# Designing a minibinder against a DUF2199 protein

A phenylalanine on a β-strand was the landmark of this site, with a helix and its charged side chains nearby. The target was a DUF2199 domain-containing protein from Alphaproteobacteria, and the binder had 63 residues. Every structure and outcome here was a prediction, with no affinity measurements behind it.

Target sequence: MRIERHHQRQEHGTDEHAALEEMASSVIRQGPVCAPDCERAKCQHCSRDCPYILQTLSSDPVAHPLEPKIAPLAFEIKKLGVFWPCWSCEGHNDQHNNLLKTPAVWFYASSVIHLRVLGESVADMVFENQLSSPWQLRLCFSDSDNASTTFSLEPVPNGREVTLCALQNDIARIAEQIEARVMRKAESLKGIV

Starting binder: MRLIDAFLAELDGLDEEGRETVGARFLRELADRWDPDRFDIDLRFEEDEDGRPSAVVSIRPRQ

Predicted structure:
């Protein structure tokens, strides 16, 4: 039986190159990152340490508050210009100080190539021993007409004991490096296609 | 998003065996876009809170 490959690099090289170019050129370098009408960003340099992120990056900060320790990562993912964060969590312990919920940023994306660049950029940090845990991309699909395909960046639940504090340090390290790493990875992958 | 949109369109109305067949093809196509020496990719079919089928793909760095 013949095995067929639908997405050979040669057949999709032009589309892949365009997506890599888009990712390299879409970083929000001027103007607000959190919201198009954010006047505070104009006055205080729009950056991941902005004190107003919690109020401006969330579309409904009362019902869906953005938590302080995840906010820098949600900001940097939004800043790449090709991802739209929709939910996040900084992680939580239970009443016995055991890890109950790992951190995550959930976001929309329109390109599998953009997701590859993001995932490889974070994975390079794992391979360089800069993170306490492996981090993964999850792609969640539903056949419901009302469901939106969402993606998440989150630690791997692999049975390894890891503290919430260690994972929150990973958040900070990813947020610090992800823009530069994404730009380098997109450039490197353009050379392959 | 052609790969993802095509996958979602093929899942509609399939039974468990059909979803596994389409899912296996989707995983092979997705894996062609990622370095297999650096990543593990797996697919699970789940039900959402409404009992509707959903699919979850995890893309993890190898060890």
């Amino acid at each position: 039986m013949r095995i067929e490959r639908h997405h050979q690099r040669q057949e999709h090289g032009t589309d892949e190159h365009a997506a890599l170019e888009e990712m390299a050129s879409s970083v929000i370098r001027q103007g607000p990152v959190c919201a198009p009408d954010c006047e505070r960003a104009k006055c205080q340099h729009c950056s991941r340490d902005c004190p107003y992120i919690l109020q401006t990056l969330s579309s409904d900060p009362v019902a869906h508050p953005l938590e302080p320790k995840i906010a820098p990562l949600a900001f940097e993912i939004k800043k790449l210009g090709v991802f739209w964060p929709c939910w996040s969590c900084e992680g939580h312990n239970d009443q016995h100080n055991n890890l109950l919920k790992t951190p995550a940023v959930w976001f929309y994306a329109s390109s599998v190539i953009h997701l590859r660049v993001l995932g490889e950029s974070v994975a390079d940090m794992v391979f360089e021993n800069q993170l306490s845990s492996p981090w993964q991309l999850r792609l969640c699909f539903s056949d419901s007409d009302n469901a939106s395909t969402t993606f998440s960046l989150e630690p791997v639940p692999n049975g390894r004991e890891v503290t919430l504090c260690a994972l929150q340090n990973d958040i900070a390290r990813i947020a610090e490096q992800i823009e530069a790493r994404v730009m380098r990875k997109a450039e490197s992958l353009k050379g392959i296609v | 998003m052609r790969l993802i949109d095509a996958f979602l369109a093929e899942l509609d109305g399939l039974d468990e065996e059909g979803r596994e067949t389409v899912g296996a093809r989707f995983l092979r196509e997705l894996a062609d876009r990622w370095d297999p020496d650096r990543f593990d990719i797996d697919l699970r079919f789940e039900e959402d809170e409404d009992g509707r089928p959903s699919a979850v793909v995890s893309i993890r760095p190898r060890q």

That phenylalanine was the target's Phe141. The binder's two helices leaned on it, while its second strand paired with the target's backbone at Leu137, Leu139 and Phe141. Each variant introduced mutations into the baseline, the best binder up to that point.

## 1. Positions 4, 56 and 59

We began with valine in place of Ile4, isoleucine in place of Val56 and glutamate in place of Ile59. Ile4, in the first helix, had touched the target's Val112, Phe141 and Phe151; the two strand residues had met its Cys140 and Leu139, respectively.

The variant scored far below the baseline and yielded no reliable binding arrangement. A charge beside the target's hydrophobic Leu139 was a plausible cause.

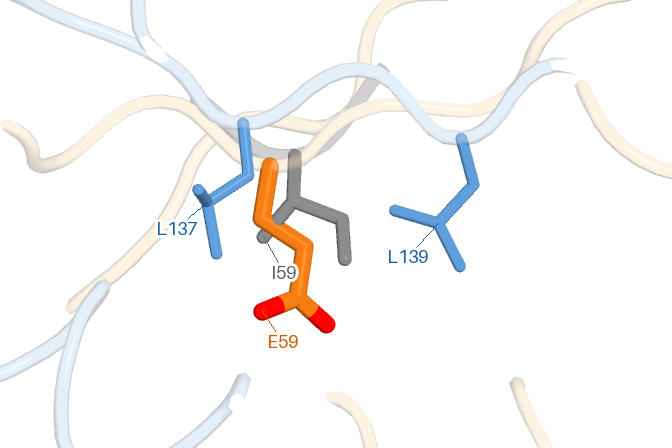
Glutamate in place of Ile59, overlaid on the baseline pose near Leu137 and Leu139, with the old side chain gray, the new one orange and target residues blue. Throughout, dashed lines are the polar contacts of just the one model drawn; the description keeps to bonds found in a majority of the models.

## 2. Positions 32 and 33

At the end of the second helix came alanine in place of Asp32 and glycine in place of Arg33. The aspartate had grazed the target's Arg9; the arginine had made a salt bridge to its Glu16 and rested on Val112 and Ile113.

This pair scored above the baseline and was carried forward. Gly33 kept only the existing backbone hydrogen bond to the target's Arg116, and Ala32 had no consistent partner. Glycine's backbone freedom may have suited the turn.

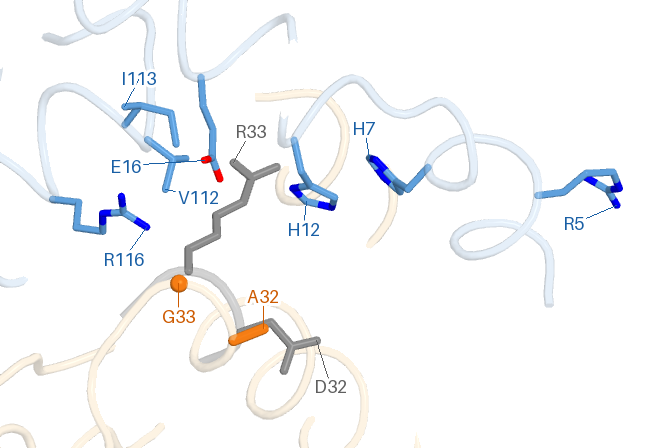
Glycine in place of Arg33 and alanine in place of Asp32, near target residues including Glu16, Val112 and Arg116.

## 3. Positions 25, 56 and 59

Next came methionine in place of Arg25, a helix residue without a regular partner, tyrosine in place of Val56 and valine in place of Ile59. The latter two had lain against the target's Cys140 and Leu139.

The result fell far below the baseline. Tyr56 additionally reached the target's Arg138, but Val59 no longer packed against Leu139, which may have loosened the paired strands.

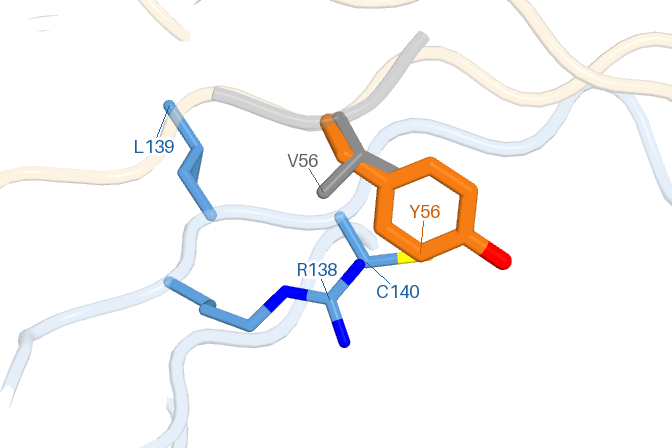
Tyrosine in place of Val56, beside the target's Arg138, Leu139 and Cys140.

## 4. Positions 33 and 55

This variant had arginine in place of Gly33 and leucine in place of Ala55. Their backbones had bonded to the target's Arg116 and Phe141, respectively, and Ala55 also touched that ring.

It scored below the baseline. Arg33 recovered its salt bridge and Leu55 stayed against Phe141, but the binder shifted, perhaps to accommodate the added bulk.

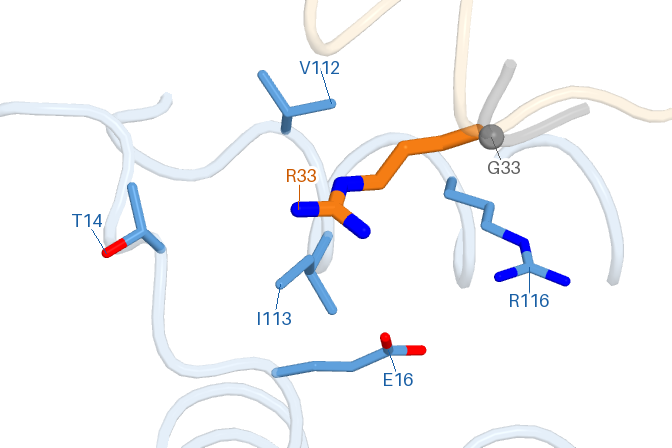
Arginine in place of Gly33, near target residues including Glu16, Val112 and Arg116.

## 5. Positions 30 and 63

Here we had lysine in place of Leu30, in the second helix, and glutamate in place of the terminal Gln63. Leu30 had brushed the target's Val112, and Gln63 its Val126, Pro134 and Arg160.

These mutations scored far below the baseline. Neither new residue found a lasting partner, and the binder moved. Lysine may have disturbed hydrophobic packing around the helix.

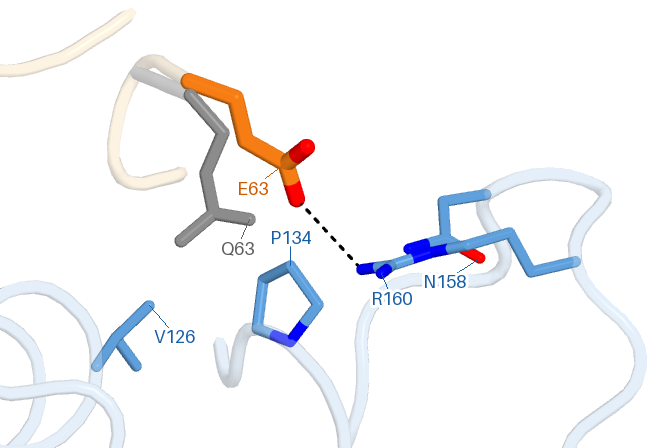
Glutamate in place of Gln63, near the target's Val126, Pro134, Asn158 and Arg160.

## 6. Positions 53 and 58

The second strand received valine in place of Pro53 and asparagine in place of Ser58. Both had made only light contact, the proline with the target's Asp143 and the serine with Gln136 through Arg138.

Scoring above the baseline, this variant replaced it. Asn58 hydrogen-bonded to the target's Arg138, while Val53 remained peripheral. Either the new bond or valine's preference for strands could have helped.

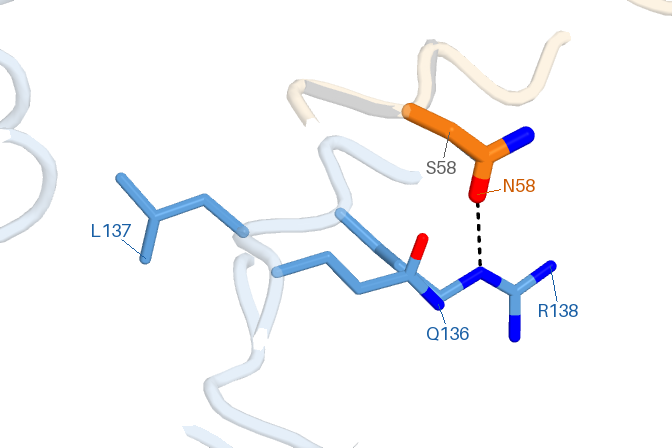
Asparagine in place of Ser58, opposite the target's Gln136, Leu137 and Arg138.

## 7. Positions 34 and 54

We then saw phenylalanine in place of Trp34 and threonine in place of Ser54. The loop tryptophan had covered the target's helix at Leu115, Arg116, Gly119 and Glu120; the strand serine had skimmed its Phe141 and Ser142.

The pair landed below the baseline. Thr54 remained marginal, and Phe34 packed against Arg116 alone. The smaller ring probably covered too little of the helix.

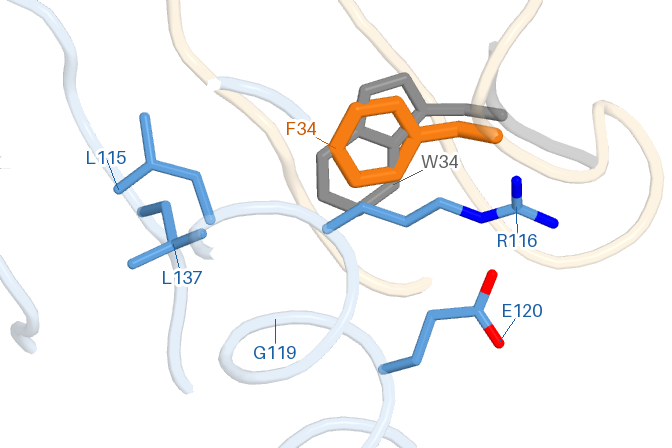
Phenylalanine in place of Trp34, near target residues including Leu115, Arg116 and Glu120.

## 8. Positions 4 and 46

This variant put leucine in place of both Ile4 and Glu46. Ile4 had nestled among the target's Val112, Phe141 and Phe151, while Glu46, on the first strand, had grazed its Arg138.

It scored about level with the baseline, which was retained. Leu4 kept the same partners and Leu46 had none, suggesting that the hydrophobic patch tolerated either isomer.

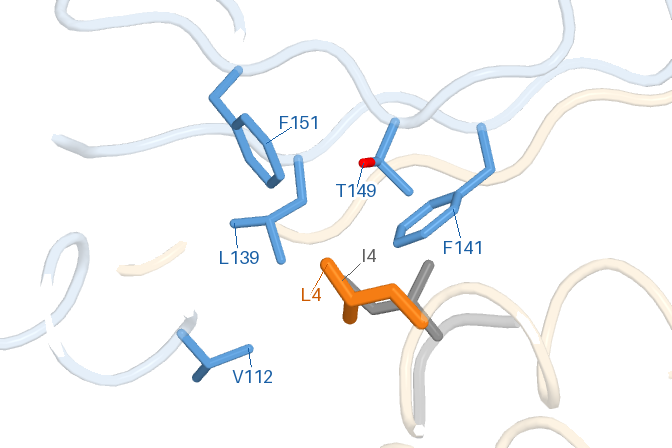
Leucine in place of Ile4, among target residues including Val112, Phe141 and Phe151.

## 9. Positions 38, 59 and 63

The mutations were isoleucine in place of Arg38 and leucine in place of both Ile59 and Gln63. From its loop, Arg38 had formed salt bridges with the target's Glu120 and Asp124. Ile59 had touched the target's Leu139, and Gln63 its Pro134.

The combination came in far below the baseline. Leu59 and Leu63 added contacts with the target's Leu137 and Phe127, respectively, but Ile38 could not pair with the acidic residues, the likeliest cost.

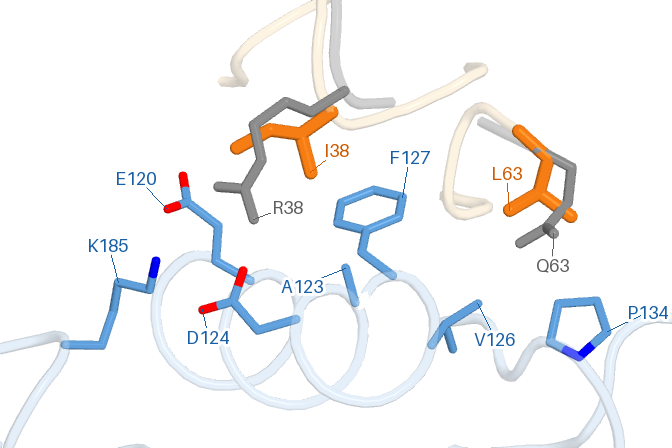
Isoleucine in place of Arg38 and leucine in place of Gln63, near target residues including Glu120, Asp124, Phe127 and Pro134.

## 10. Positions 26 and 52

Next were tyrosine in place of Phe26 and glutamate in place of Arg52. Phe26 had reached from the second helix to the target's Phe141; Arg52 had brushed its Asp143 and Ser144.

This scored below the baseline. Tyr26 lost the ring contact, and Glu52 only grazed Ser144. The hydroxyl may have fitted poorly in hydrophobic surroundings, or Asp143 may have repelled the glutamate.

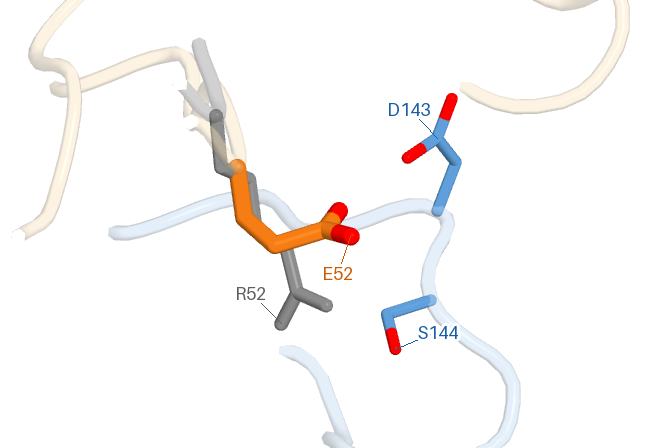
Glutamate in place of Arg52, near the target's Asp143 and Ser144.

## 11. Positions 3 and 42

Isoleucine in place of Leu3 came with serine in place of Asp42. Neither original residue, in the first helix and first strand respectively, had touched the target consistently.

The variant rose above the baseline and was adopted. Ile3 lightly met the target's Val112, Ser42 approached its Met1 and Arg2, and the binder's Val57 regained packing against Leu139. These small changes did not clearly explain the gain.

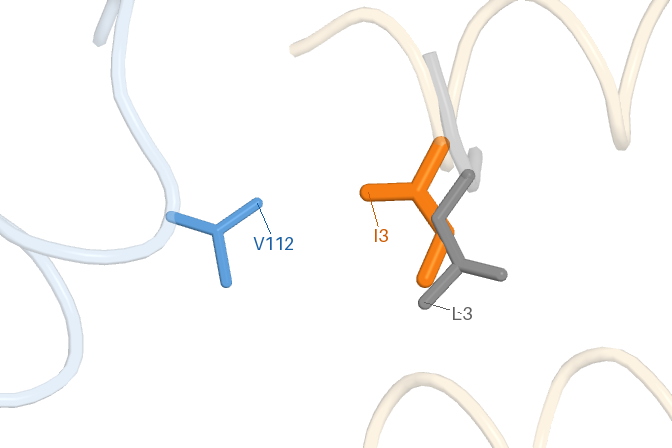
Isoleucine in place of Leu3, near the target's Val112.

## 12. Positions 34, 38 and 41

Now came phenylalanine in place of Trp34, lysine in place of Arg38 and valine in place of Ile41. Trp34 had covered the target's helix, Arg38 had paired with its Asp124, and Ile41 had made a backbone hydrogen bond to its Ile3.

Together they scored far below the baseline. Phe34 again packed only against Arg116, and both the salt bridge and the backbone bond disappeared. Keeping a positive charge at position 38 apparently did not ensure the right geometry.

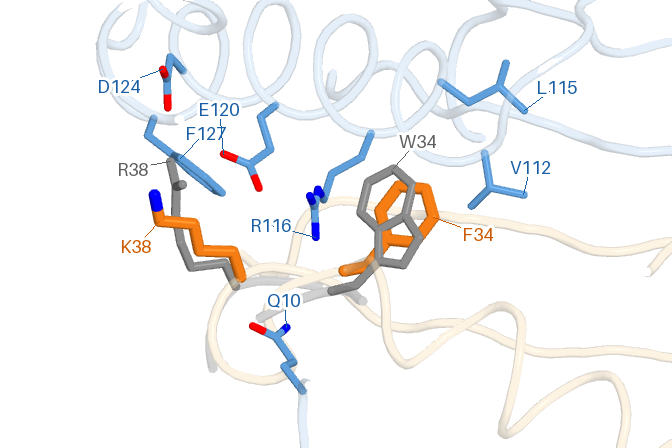
Phenylalanine in place of Trp34 and lysine in place of Arg38, near target residues including Arg116, Asp124 and Phe127.

## 13. Positions 3, 8 and 59

This variant carried methionine in place of Ile3, tyrosine in place of Leu8 and alanine in place of Ile59. These had touched the target's Val112 (lightly), Phe141 and Leu139, respectively.

It finished below the baseline. Tyr8 hydrogen-bonded to the backbone of the target's Phe141 and reached Ser142 and Asp143, but Met3 lost contact and Ala59 kept only its backbone bond. Uncovering Leu139 may have outweighed the additions.

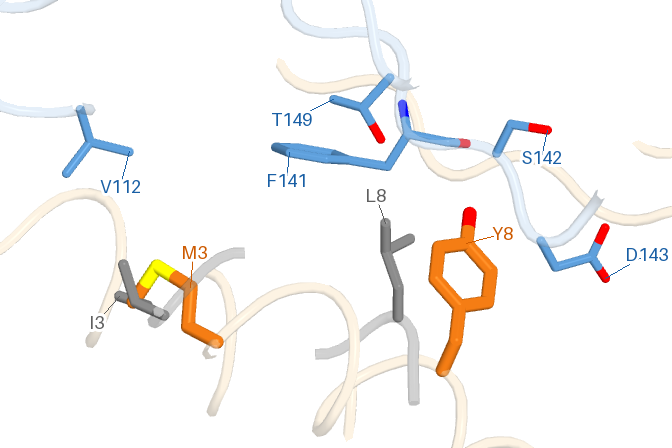
Tyrosine in place of Leu8 and methionine in place of Ile3, near target residues including Val112, Phe141 and Asp143.

## 14. Positions 7 and 54

We next had leucine in place of Phe7 and asparagine in place of Ser54. Phe7, in the first helix, had pressed against the target's Phe141, while Ser54 had skimmed Phe141 and Ser142.

The outcome lay far below the baseline. Asn54 met the target's Cys140, but Leu7 had no stable partner, and the binder's Ile4 and Val57 also lost packing. The smaller side chain may have unsettled the binder's own hydrophobic core.

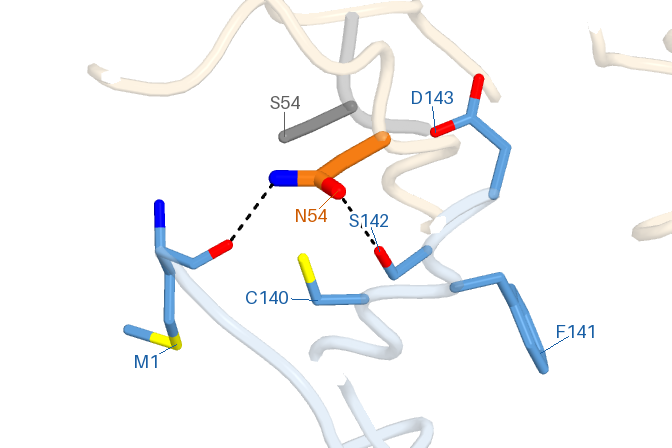
Asparagine in place of Ser54, near target residues including Cys140, Phe141 and Ser142.

## 15. Positions 1, 28 and 33

Here the binder took lysine in place of Met1 and glutamate in place of both Arg28 and Gly33. Met1 had rested on the target's Ser110, Ser111 and Phe151, and Arg28 on its Ile3. Gly33's backbone had bonded to its Arg9 and Arg116.

This set scored far below the baseline. Lys1 made only glancing contacts and Glu28 none that lasted. Glu33 formed a salt bridge with the target's Arg116 but sat near its Glu16. Lost packing and charge repulsion could both have contributed.

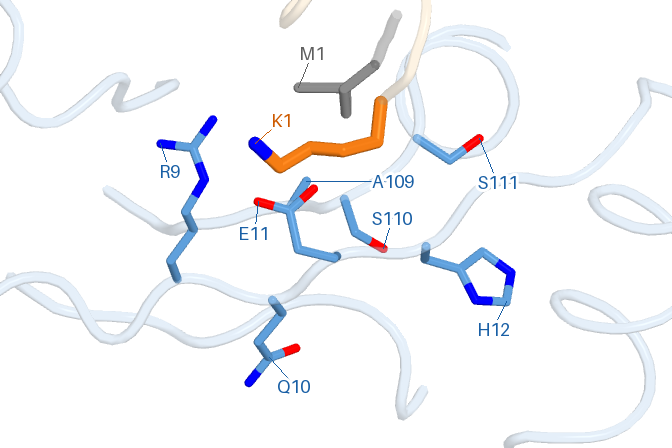
Lysine in place of Met1, near target residues including Ala109, Ser110 and Ser111.

## 16. Positions 8 and 30

The helices received alanine in place of Leu8 and lysine in place of Leu30. Leu8 had packed against the target's Phe141, and Leu30 had lightly met its Val112 and Leu139.

The variant dropped far below the baseline. Ala8 lost contact, Lys30 lay against Phe141, and the binder shifted, as it had with this lysine before. The hydrophobic cluster was probably disrupted.

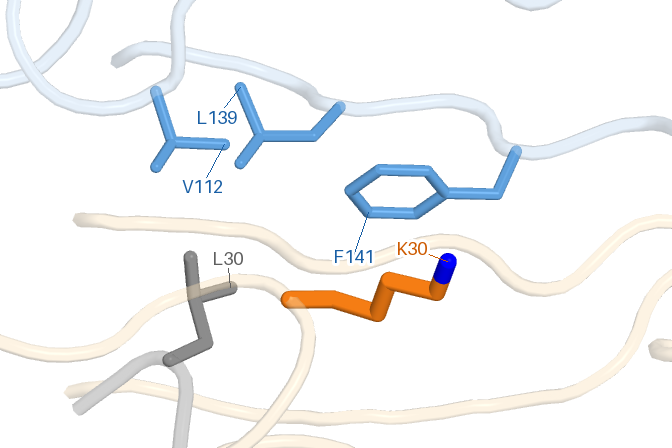
Lysine in place of Leu30, near the target's Val112, Leu139 and Phe141.

## 17. Positions 33 and 58

Two starting residues returned: arginine in place of Gly33 and serine in place of Asn58. Gly33 had hydrogen-bonded to the target's Arg9 and Arg116, and Asn58 to its Arg138.

The reversal scored below the baseline. Arg33 regained the salt bridge to the target's Glu16, but the bonds to Arg9 and Arg138 vanished. This supported the earlier mutations without separating their effects.

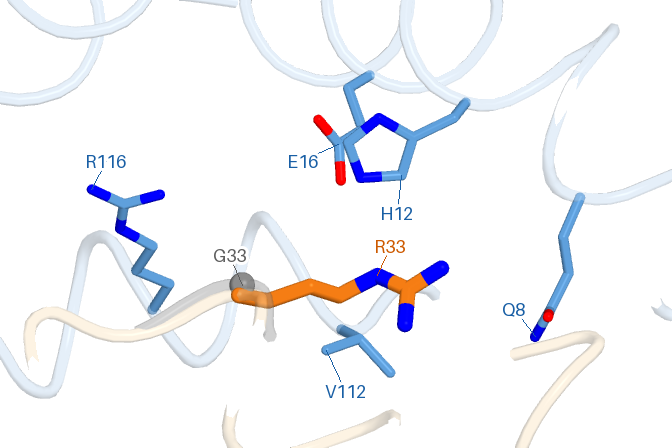
Arginine in place of Gly33, near target residues including His12, Glu16 and Arg116.

## 18. Positions 4, 52 and 54

This variant combined valine in place of Ile4, asparagine in place of Arg52 and threonine in place of Ser54. Ile4 had contacted the target's Val112, Phe141 and Phe151; the two strand residues had only brushed the stretch from its Phe141 to Ser144.

It scored above the baseline and took over. Val4 retained only Phe141, while Asn52 settled against the target's Ser144 and Thr54 against Cys140 and Ser142. The binder's Leu30 reached Phe141 as Phe7 withdrew, and Asn58 lost its bond to Arg138. A closer fit along the strand may have helped, though Val4 and Thr54 had each appeared in a lower-scoring variant.

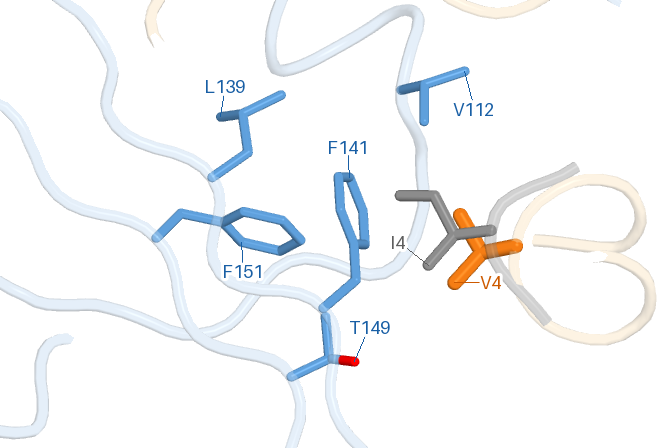
Valine in place of Ile4, near target residues including Val112, Phe141 and Phe151.

## What the predictions favored

Variant 18 was the overall best and scored far above the starting binder, with a confidently predicted interface. It accumulated the mutations from variants 2, 6, 11 and 18.

Final binder: MRIVDAFLAELDGLDEEGRETVGARFLRELAAGWDPDRFDISLRFEEDEDGNVTAVVNIRPRQ

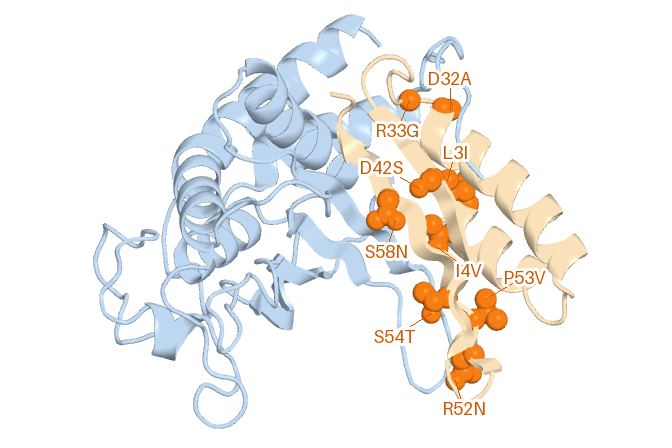
The final complex, with the target pale blue, the binder pale orange and side chains that differ from the start shown as orange spheres.

Because mutations always came in groups, preferences at individual positions remained inferences. The predictions favored hydrophobic side chains around the target's Phe141, supplied by the binder's Val4, Leu8, Phe26, Leu30 and Val57, with Met1 against the target's Phe151. Backbone pairing ran through binder positions 55, 57 and 59, with isoleucine at 59 covering the target's Leu139. Binder positions 41 and 43 paired with the target's N-terminus.

Against the target's helix, the models favored glycine at binder position 33, a broad tryptophan at 34 and arginine at 38 to reach Asp124. Compact polar residues suited positions 52, 54 and 58, although asparagine at 54 appeared only in a poor variant.

The predictions argued against charges at binder positions 1, 30 and 59, smaller side chains at 7, 8, 34 and 59, and giving up Gly33 for a salt bridge.